# Tuning a minibinder against a bacterial HNH domain-containing protein

The target is an HNH domain-containing protein from bacteria, possibly just one domain of it, and the binder is a helical miniprotein of 78 residues.

Target sequence: MSTEYSKEQKIASNKYSGIKSRVKKKPGYDLENFWKREEFIKWYIQTEKKCFYCNSTDIEIKSFYERTTSKRKITRGKNLEIDRKEDKEYSEDNCTFICYWCNNAKSDVFFSDEFKSIGLAIGSVIKSNC

Starting binder: SMTLIELLEDVDEAREGYDGDDEEIDGIIEDKEEDLEPEELIKILKEILKAVEKEYPDDPEFVEAVKKMVEEKIKELQ

Computed backbone of the complex, before any changes:
Amino acid sequence: MSTEYSKEQKIASNKYSGIKSRVKKKPGYDLENFWKREEFIKWYIQTEKKCFYCNSTDIEIKSFYERTTSKRKITRGKNLEIDRKEDKEYSEDNCTFICYWCNNAKSDVFFSDEFKSIGLAIGSVIKSNC
Amino acid sequence: SMTLIELLEDVDEAREGYDGDDEEIDGIIEDKEEDLEPEELIKILKEILKAVEKEYPDDPEFVEAVKKMVEEKIKELQ
Repeated sequence: MSTEYSKEQKIASNKYSGIKSRVKKKPGYDLENFWKREEFIKWYIQTEKKCFYCNSTDIEIKSFYERTTSKRKITRGKNLEIDRKEDKEYSEDNCTFICYWCNNAKSDVFFSDEFKSIGLAIGSVIKSNC
Repeated sequence: SMTLIELLEDVDEAREGYDGDDEEIDGIIEDKEEDLEPEELIKILKEILKAVEKEYPDDPEFVEAVKKMVEEKIKELQ
């Protein structure tokens, strides 16, 4: 099984396992409307690796991570995260890559569309410090 | 065994992206619960921790993450 996956497919498969584990532990989340592993892997590979809100790339986020002195650096911020745009199903239409800084700032406070302009400001700072 | 080798490969790959969040490690282990009896999984988890400790002596943060997840899972399975 692992020998049938490319390196990127294996990375995606591991990401799926982690997301599935997180969802299983939260009351109120519906695993019946959750992605199948192969659907997620396909989406992961074909999707541009940048934050949906701030447009920072994987490389820019890693560069910013190395420069920042945040205490949260110990637990998060090194990699793009995957999360839902709105409180709906985990699917191609509702999931995206998001950097930790945007994800933390958006929280459950802003709708996806209204967070876009805030995300661009965050991205301006991230890109300035790369 | 094949299962041990596969799980080690998954854990090795998870280390490359490790950012202090052990969600992937937990998820990788949970995937095997579907395929294995608890006794078999406990044996494999002990071997995984031993292998990780031997292979990554210079990465204590990752080793501790794996140790935490293995110990918690074994406790749950018993």

The site is a helical surface rich in positive charge, carrying target residues K7, K10, K15, K20, R22, K24, K25 and R37. Among them lie the uncharged I11, N14, S17, G18 and S21, with loop residues T75, R76, K78 and N79 alongside.

From the binder's first helix, D10 and E16 form salt bridges with target K10 and K7. From its second, E23 pairs with target R22, E24 with K15, both D26 and E30 with K25, and D31 with R37.

All structures and outcomes here are computed predictions, not laboratory measurements. Each mutant is built from and compared with the current lead, the best design up to that point.

## 1. E16A

The binding prediction for E16A is essentially no change. Binder E16, in the first helix, forms a salt bridge with target K7, while alanine makes no lasting contact. That charge pair appears dispensable, perhaps because water competes for it. The starting design remains the current lead.

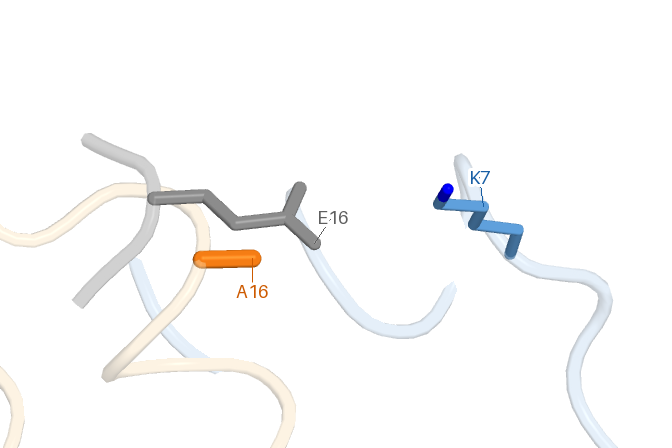
E16A beside target K7, with the old side chain in gray, the new one in orange and target residues in blue. In every panel, a dashed line is a polar contact in that particular model; some don't hold up in repeat predictions, and the text doesn't count them.

## 2. E13M+E24Y+G27H

This mutant is predicted to lower affinity sharply and is dropped. In the current lead, binder E13 rests against target K7, while E24 lies against N14 and pairs with K15. Binder G27, in the second helix, grazes target S17, G18 and S21.

The mutant cannot be placed reliably on the target. Losing acids could weaken attraction, and histidine may crowd the space glycine leaves open, but these effects cannot be separated.

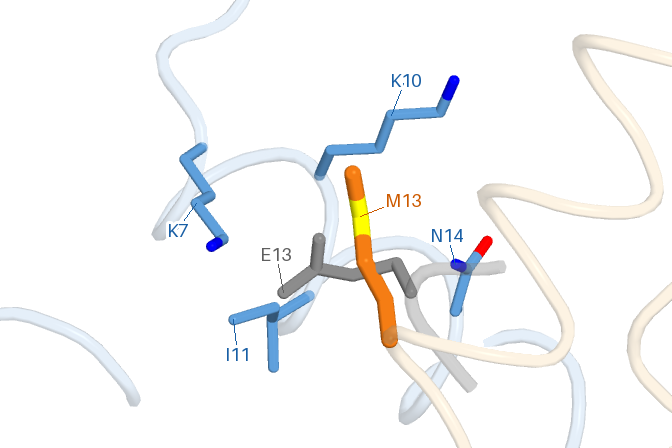
The E13M change, with target K7, K10, I11 and N14.

## 3. E30P

The computed effect of E30P on binding is severely detrimental. Binder E30 hydrogen-bonds to target S21 and pairs with K25; with proline, no convincing bound arrangement emerges. Proline lacks the backbone hydrogen a helix needs, so it probably distorts the second helix as well as removing those contacts. E30 stays.

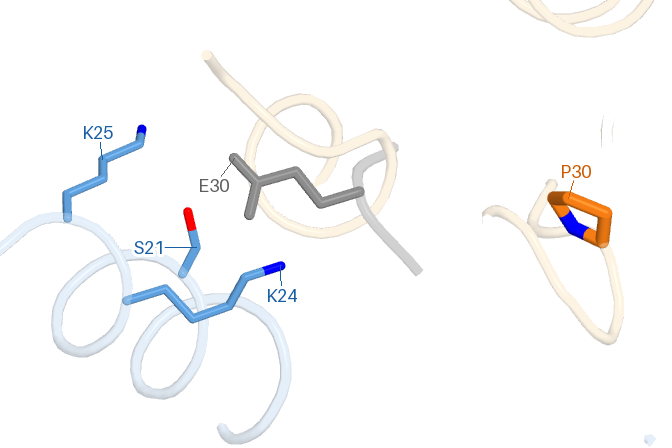
E30P laid onto the earlier design's pose, near target S21, K24 and K25.

## 4. E23D

With E23D, predicted binding is greatly enhanced. Early in the binder's second helix, aspartate lies against target G18 and R22 just as glutamate does, but the salt bridge moves from R22 to K25. Binder E30 loses its own bridge to that lysine.

Aspartate holds the same charge on a side chain one carbon shorter, which may fit better where the helices approach closely. The contacts alone do not explain so large a gain. This mutant becomes the current lead.

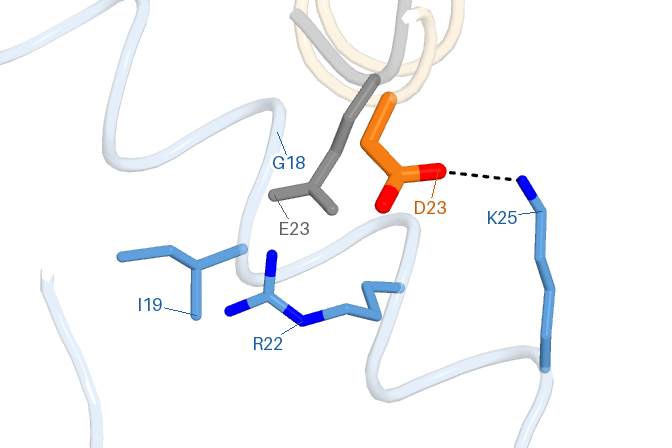
E23D among target G18, I19, R22 and K25.

## 5. D35E

The binding prediction for D35E is a loss. Neither acid holds a contact with the target from this spot farther along the second helix. Binder E24 gains packing against target K15, which offers no explanation for the decline. D35 is retained.

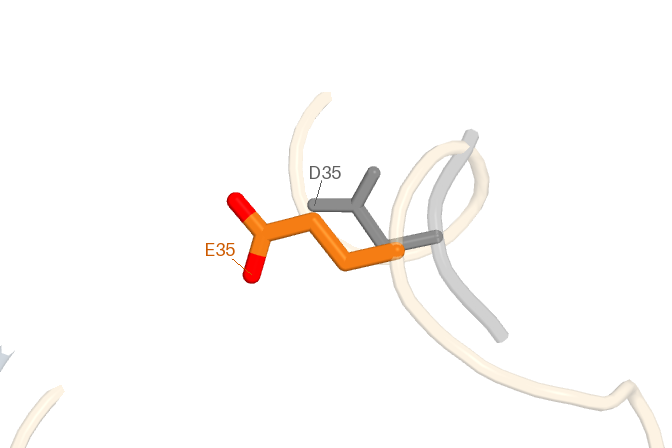
D35E, with no target residue near enough to be drawn.

## 6. A14I

A14I is modelled as affinity-enhancing. Binder A14, in the first helix, only brushes target N14, whereas isoleucine settles against it. Its neighbors adjust: binder D10 trades a backbone hydrogen bond to target N14 for packing, binder I28 loses touch with N14, and binder E24 gains packing against target K15.

The larger, branched side chain plausibly fills space that alanine leaves empty. A14I joins E23D in the current lead.

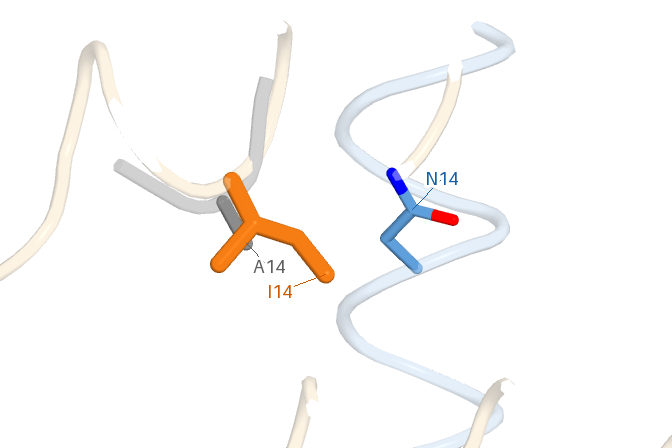
A14I next to target N14.

## 7. G17S

The expected effect of G17S on binding is strongly unfavorable. Binder G17, near the end of the first helix, makes a backbone hydrogen bond to target loop residue N79. Serine loses that bond and only skims target K15 and N79, although binder I28 regains contact with target N14.

Glycine's small size or backbone freedom may be what allows a close approach to the loop. The current lead keeps it.

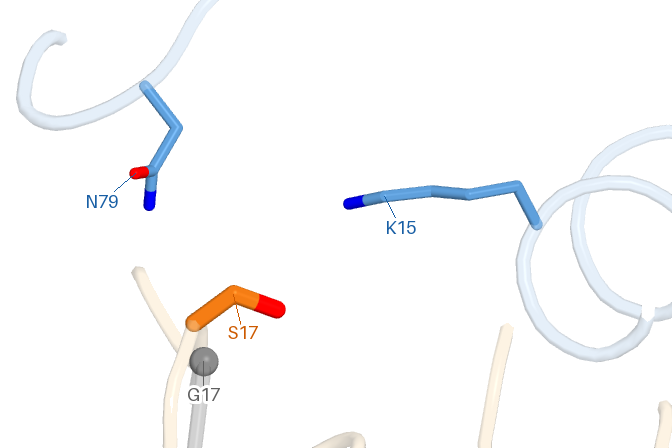
G17S with target K15 and N79.

## 8. E13R+G27E+E30Q

With these changes, modelled binding is greatly diminished. In the current lead, binder E13 lies across target K7, K10 and I11 and pairs with K7. Binder G27 sits lightly against target S17, G18 and S21, and binder E30 bonds with target S21 and K24.

The mutant finds no dependable position and is discarded. Arginine facing lysines, added bulk at position 27 and a lost charge at position 30 are all possible causes.

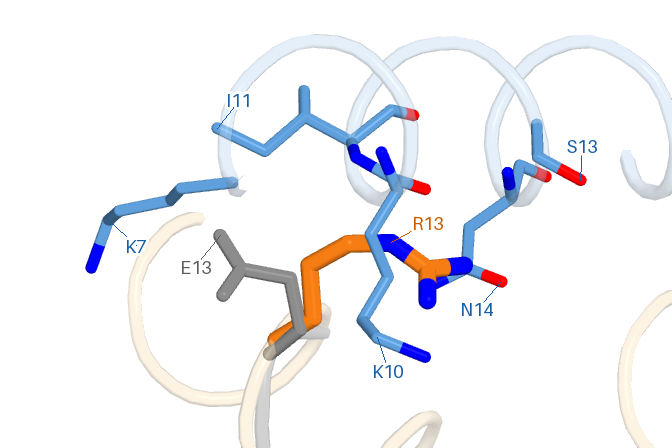
E13R laid onto the earlier design's pose, with target K7, K10, I11, S13 and N14.

## 9. T3A

The binding prediction for T3A is about the same as for the current lead. Near the start of the binder's first helix, neither threonine nor alanine engages the target. Elsewhere, binder D26 gains a hydrogen bond to target S21, and binder G17 loses its bond to target N79.

This suggests that losing the N79 bond is not the whole explanation for G17S. T3A is not carried forward.

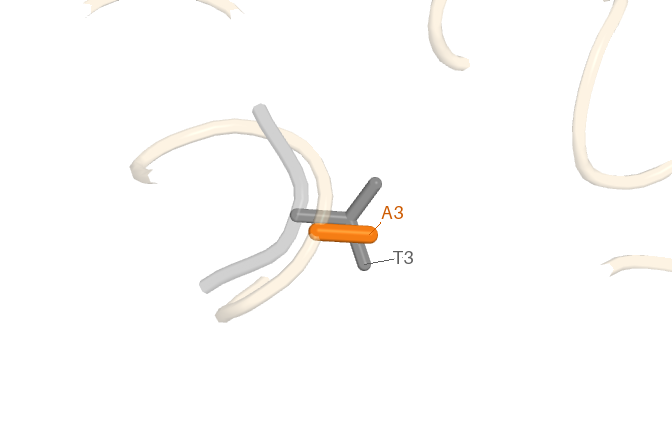
T3A, with no target residue close enough to appear.

## 10. D10N

D10N is computed to weaken affinity drastically. Binder D10, in the first helix, forms a salt bridge with target K10 and leans on N14; the asparagine mutant has no trustworthy placement. Because asparagine is nearly the same shape but neutral, the negative charge is probably what matters here. D10 stays.

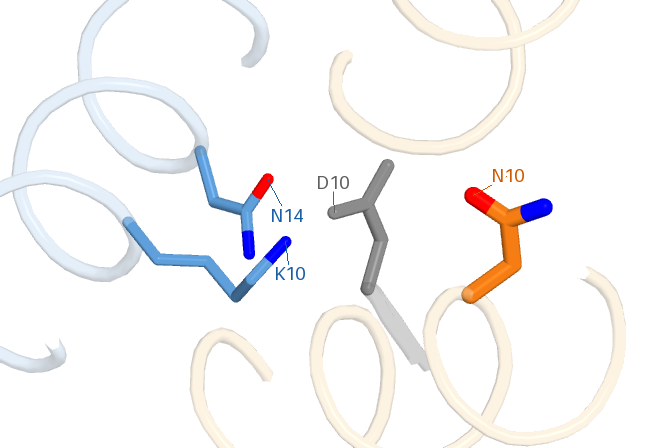
D10N laid onto the earlier design's pose, beside target K10 and N14.

## 11. I14M

The predicted effect of I14M on binding is highly detrimental. Binder I14 sits against target N14, which methionine only grazes. Binder E13 also loses contact with target I11. A new salt bridge from binder D21 to target R22 and renewed packing of binder I28 against target N14 do not compensate.

Isoleucine outperforms both alanine and methionine, so its compact, branched shape seems to matter more than hydrophobicity alone. It remains in the current lead.

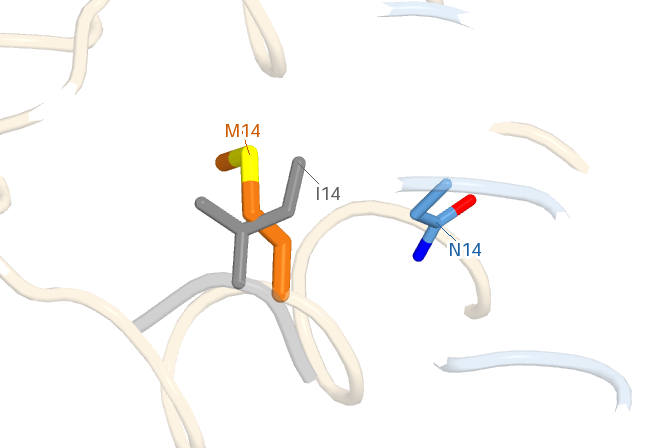
I14M next to target N14.

## 12. E9T+E13K+D31N

For this mutant, expected binding falls steeply. In the current lead, binder E9 brushes target K10, and E13 pairs with target K7 while covering K10 and I11. On the second helix, binder D31 hydrogen-bonds to target S17 and bridges to R37.

After the changes, the binder's position is uncertain. Removing three acids and adding a lysine likely undermines attraction to this positive surface, though no single change can be blamed. None is kept.

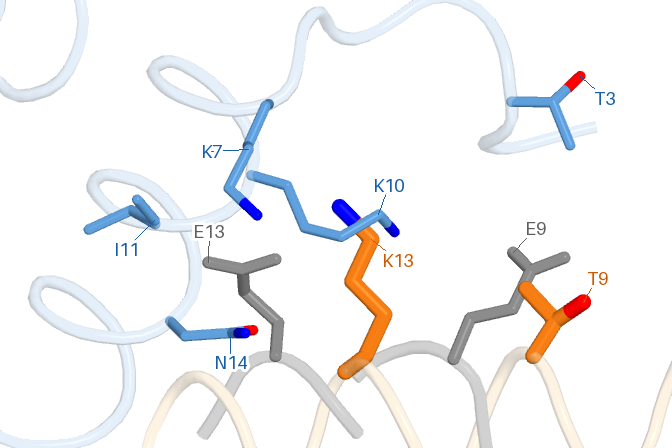
E13K and E9T laid onto the earlier design's pose, with target T3, K7, K10, I11 and N14.

## 13. D10S

The binding prediction for D10S is a large loss. Serine is short and neutral, so it cannot reproduce binder D10's salt bridge with target K10, and again no reliable complex emerges. Together with D10N, this suggests that hydrogen-bonding ability is no substitute for charge here. The current lead is unchanged.

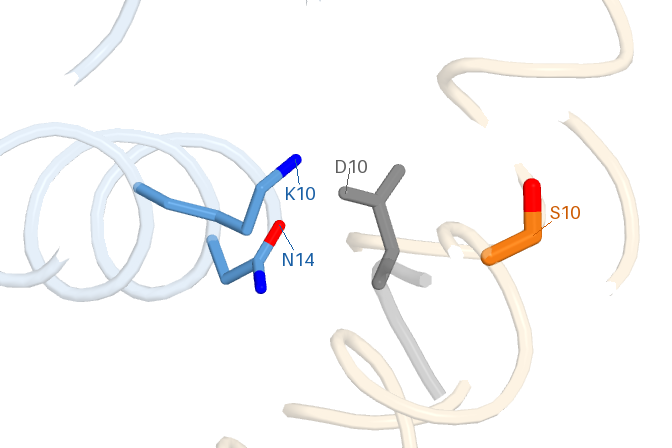
D10S laid onto the earlier design's pose, beside target K10 and N14.

## 14. D21N+K32R+M69R

This mutant is predicted to enhance affinity. Binder positions 21, in a loop, and 32, in the second helix, have no persistent target contact before or after. In the fourth helix, M69 also has none, while its replacement puts a positive charge near target K25.

That would ordinarily be repulsive, so the contacts do not explain the gain, and no one change can take credit. All three enter the current lead, alongside A14I and E23D.

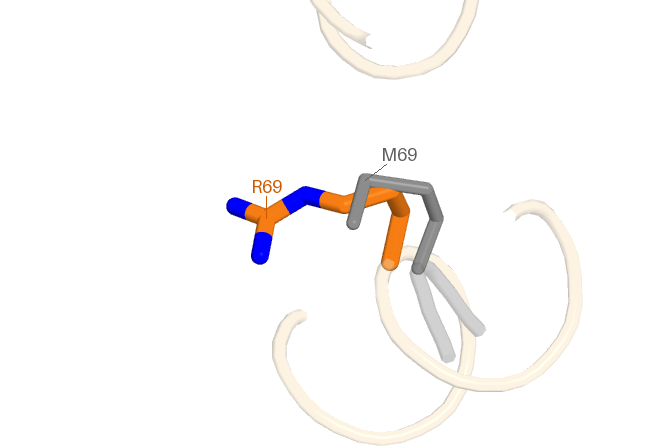
The M69R change, with no target residue near enough to be drawn.

## 15. I14K+D31S+E34S

The modelled effect of these changes on binding is very unfavorable. In the current lead, binder I14 now touches target N14 only lightly, binder D31 bonds with target S17 and R37, and binder E34 pairs with target K20.

The mutant has no well-defined bound position and is set aside. Stripping acids from the second helix while adding a lysine to the first probably spoils the charge match, though the individual costs are unknown.

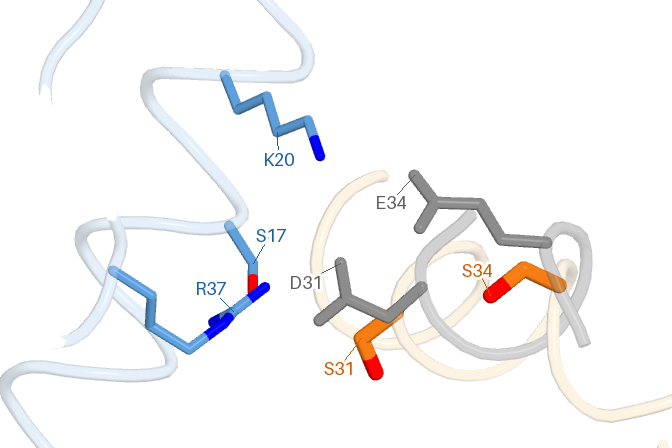
D31S and E34S laid onto the earlier design's pose, with target S17, K20 and R37.

## 16. D19S

With D19S, predicted binding is diminished. Binder loop residue D19 skims target T75, R76 and N79, while serine skims T75, R76 and E81. Binder D23 and E24 lose packing against target G18 and N14, respectively, although D23 gains a bridge to target K25 and binder I28 returns to N14.

The aspartate may help through longer-range attraction to target R76 or by positioning the second helix, but such faint contacts leave the cause uncertain. D19 stays.

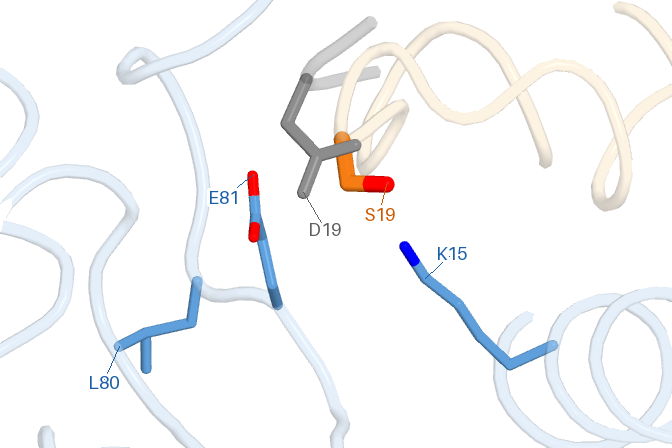
D19S with the old binder laid onto the new pose, showing target K15, L80 and E81.

## The resulting design

The best design overall is mutant 14, which carries A14I+D21N+E23D+K32R+M69R. It is predicted to bind far better than the starting design, and its interface is modelled with confidence.

Final binder: SMTLIELLEDVDEIREGYDGNDDEIDGIIEDREEDLEPEELIKILKEILKAVEKEYPDDPEFVEAVKKRVEEKIKELQ

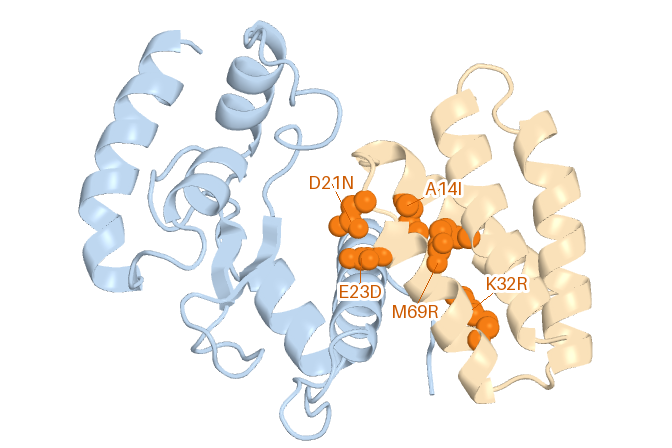
The whole final complex, with the target in pale blue, the binder in pale orange and side chains that differ from the start as orange spheres.

## What this target wants from a binder

The predictions favor an acidic face spread across the binder's first two helices. On the first, the clearest requirement is D10 opposite target K10. Binder E13 ends up against target I11 and hydrogen-bonded to N14, whereas E16 can give up its bridge to target K7 at little predicted cost.

On the second helix, aspartate is strongly favored over glutamate at position 23, against target G18 and R22. Its salt bridge varies between models and returns to R22 in the final one, so fit may matter more than the partner. Binder E24, D26, E30, D31 and E34 pair with target K15, K25, K24, R37 and K20, respectively. Acids look suitable there, although no mutant cleanly isolates their charges.

Shape counts too: the predictions favor isoleucine at binder position 14, glycine at 17, and aspartate at 19 and, for unclear reasons, 35. Binder N21, R32 and R69 are supported only as a set. The changes to avoid are neutralizing D10, putting proline at position 30 and removing several interface acids at once. Bulk at binder position 27 and positive charge at 13 or 14 also look risky, though they appear only in combination with other changes.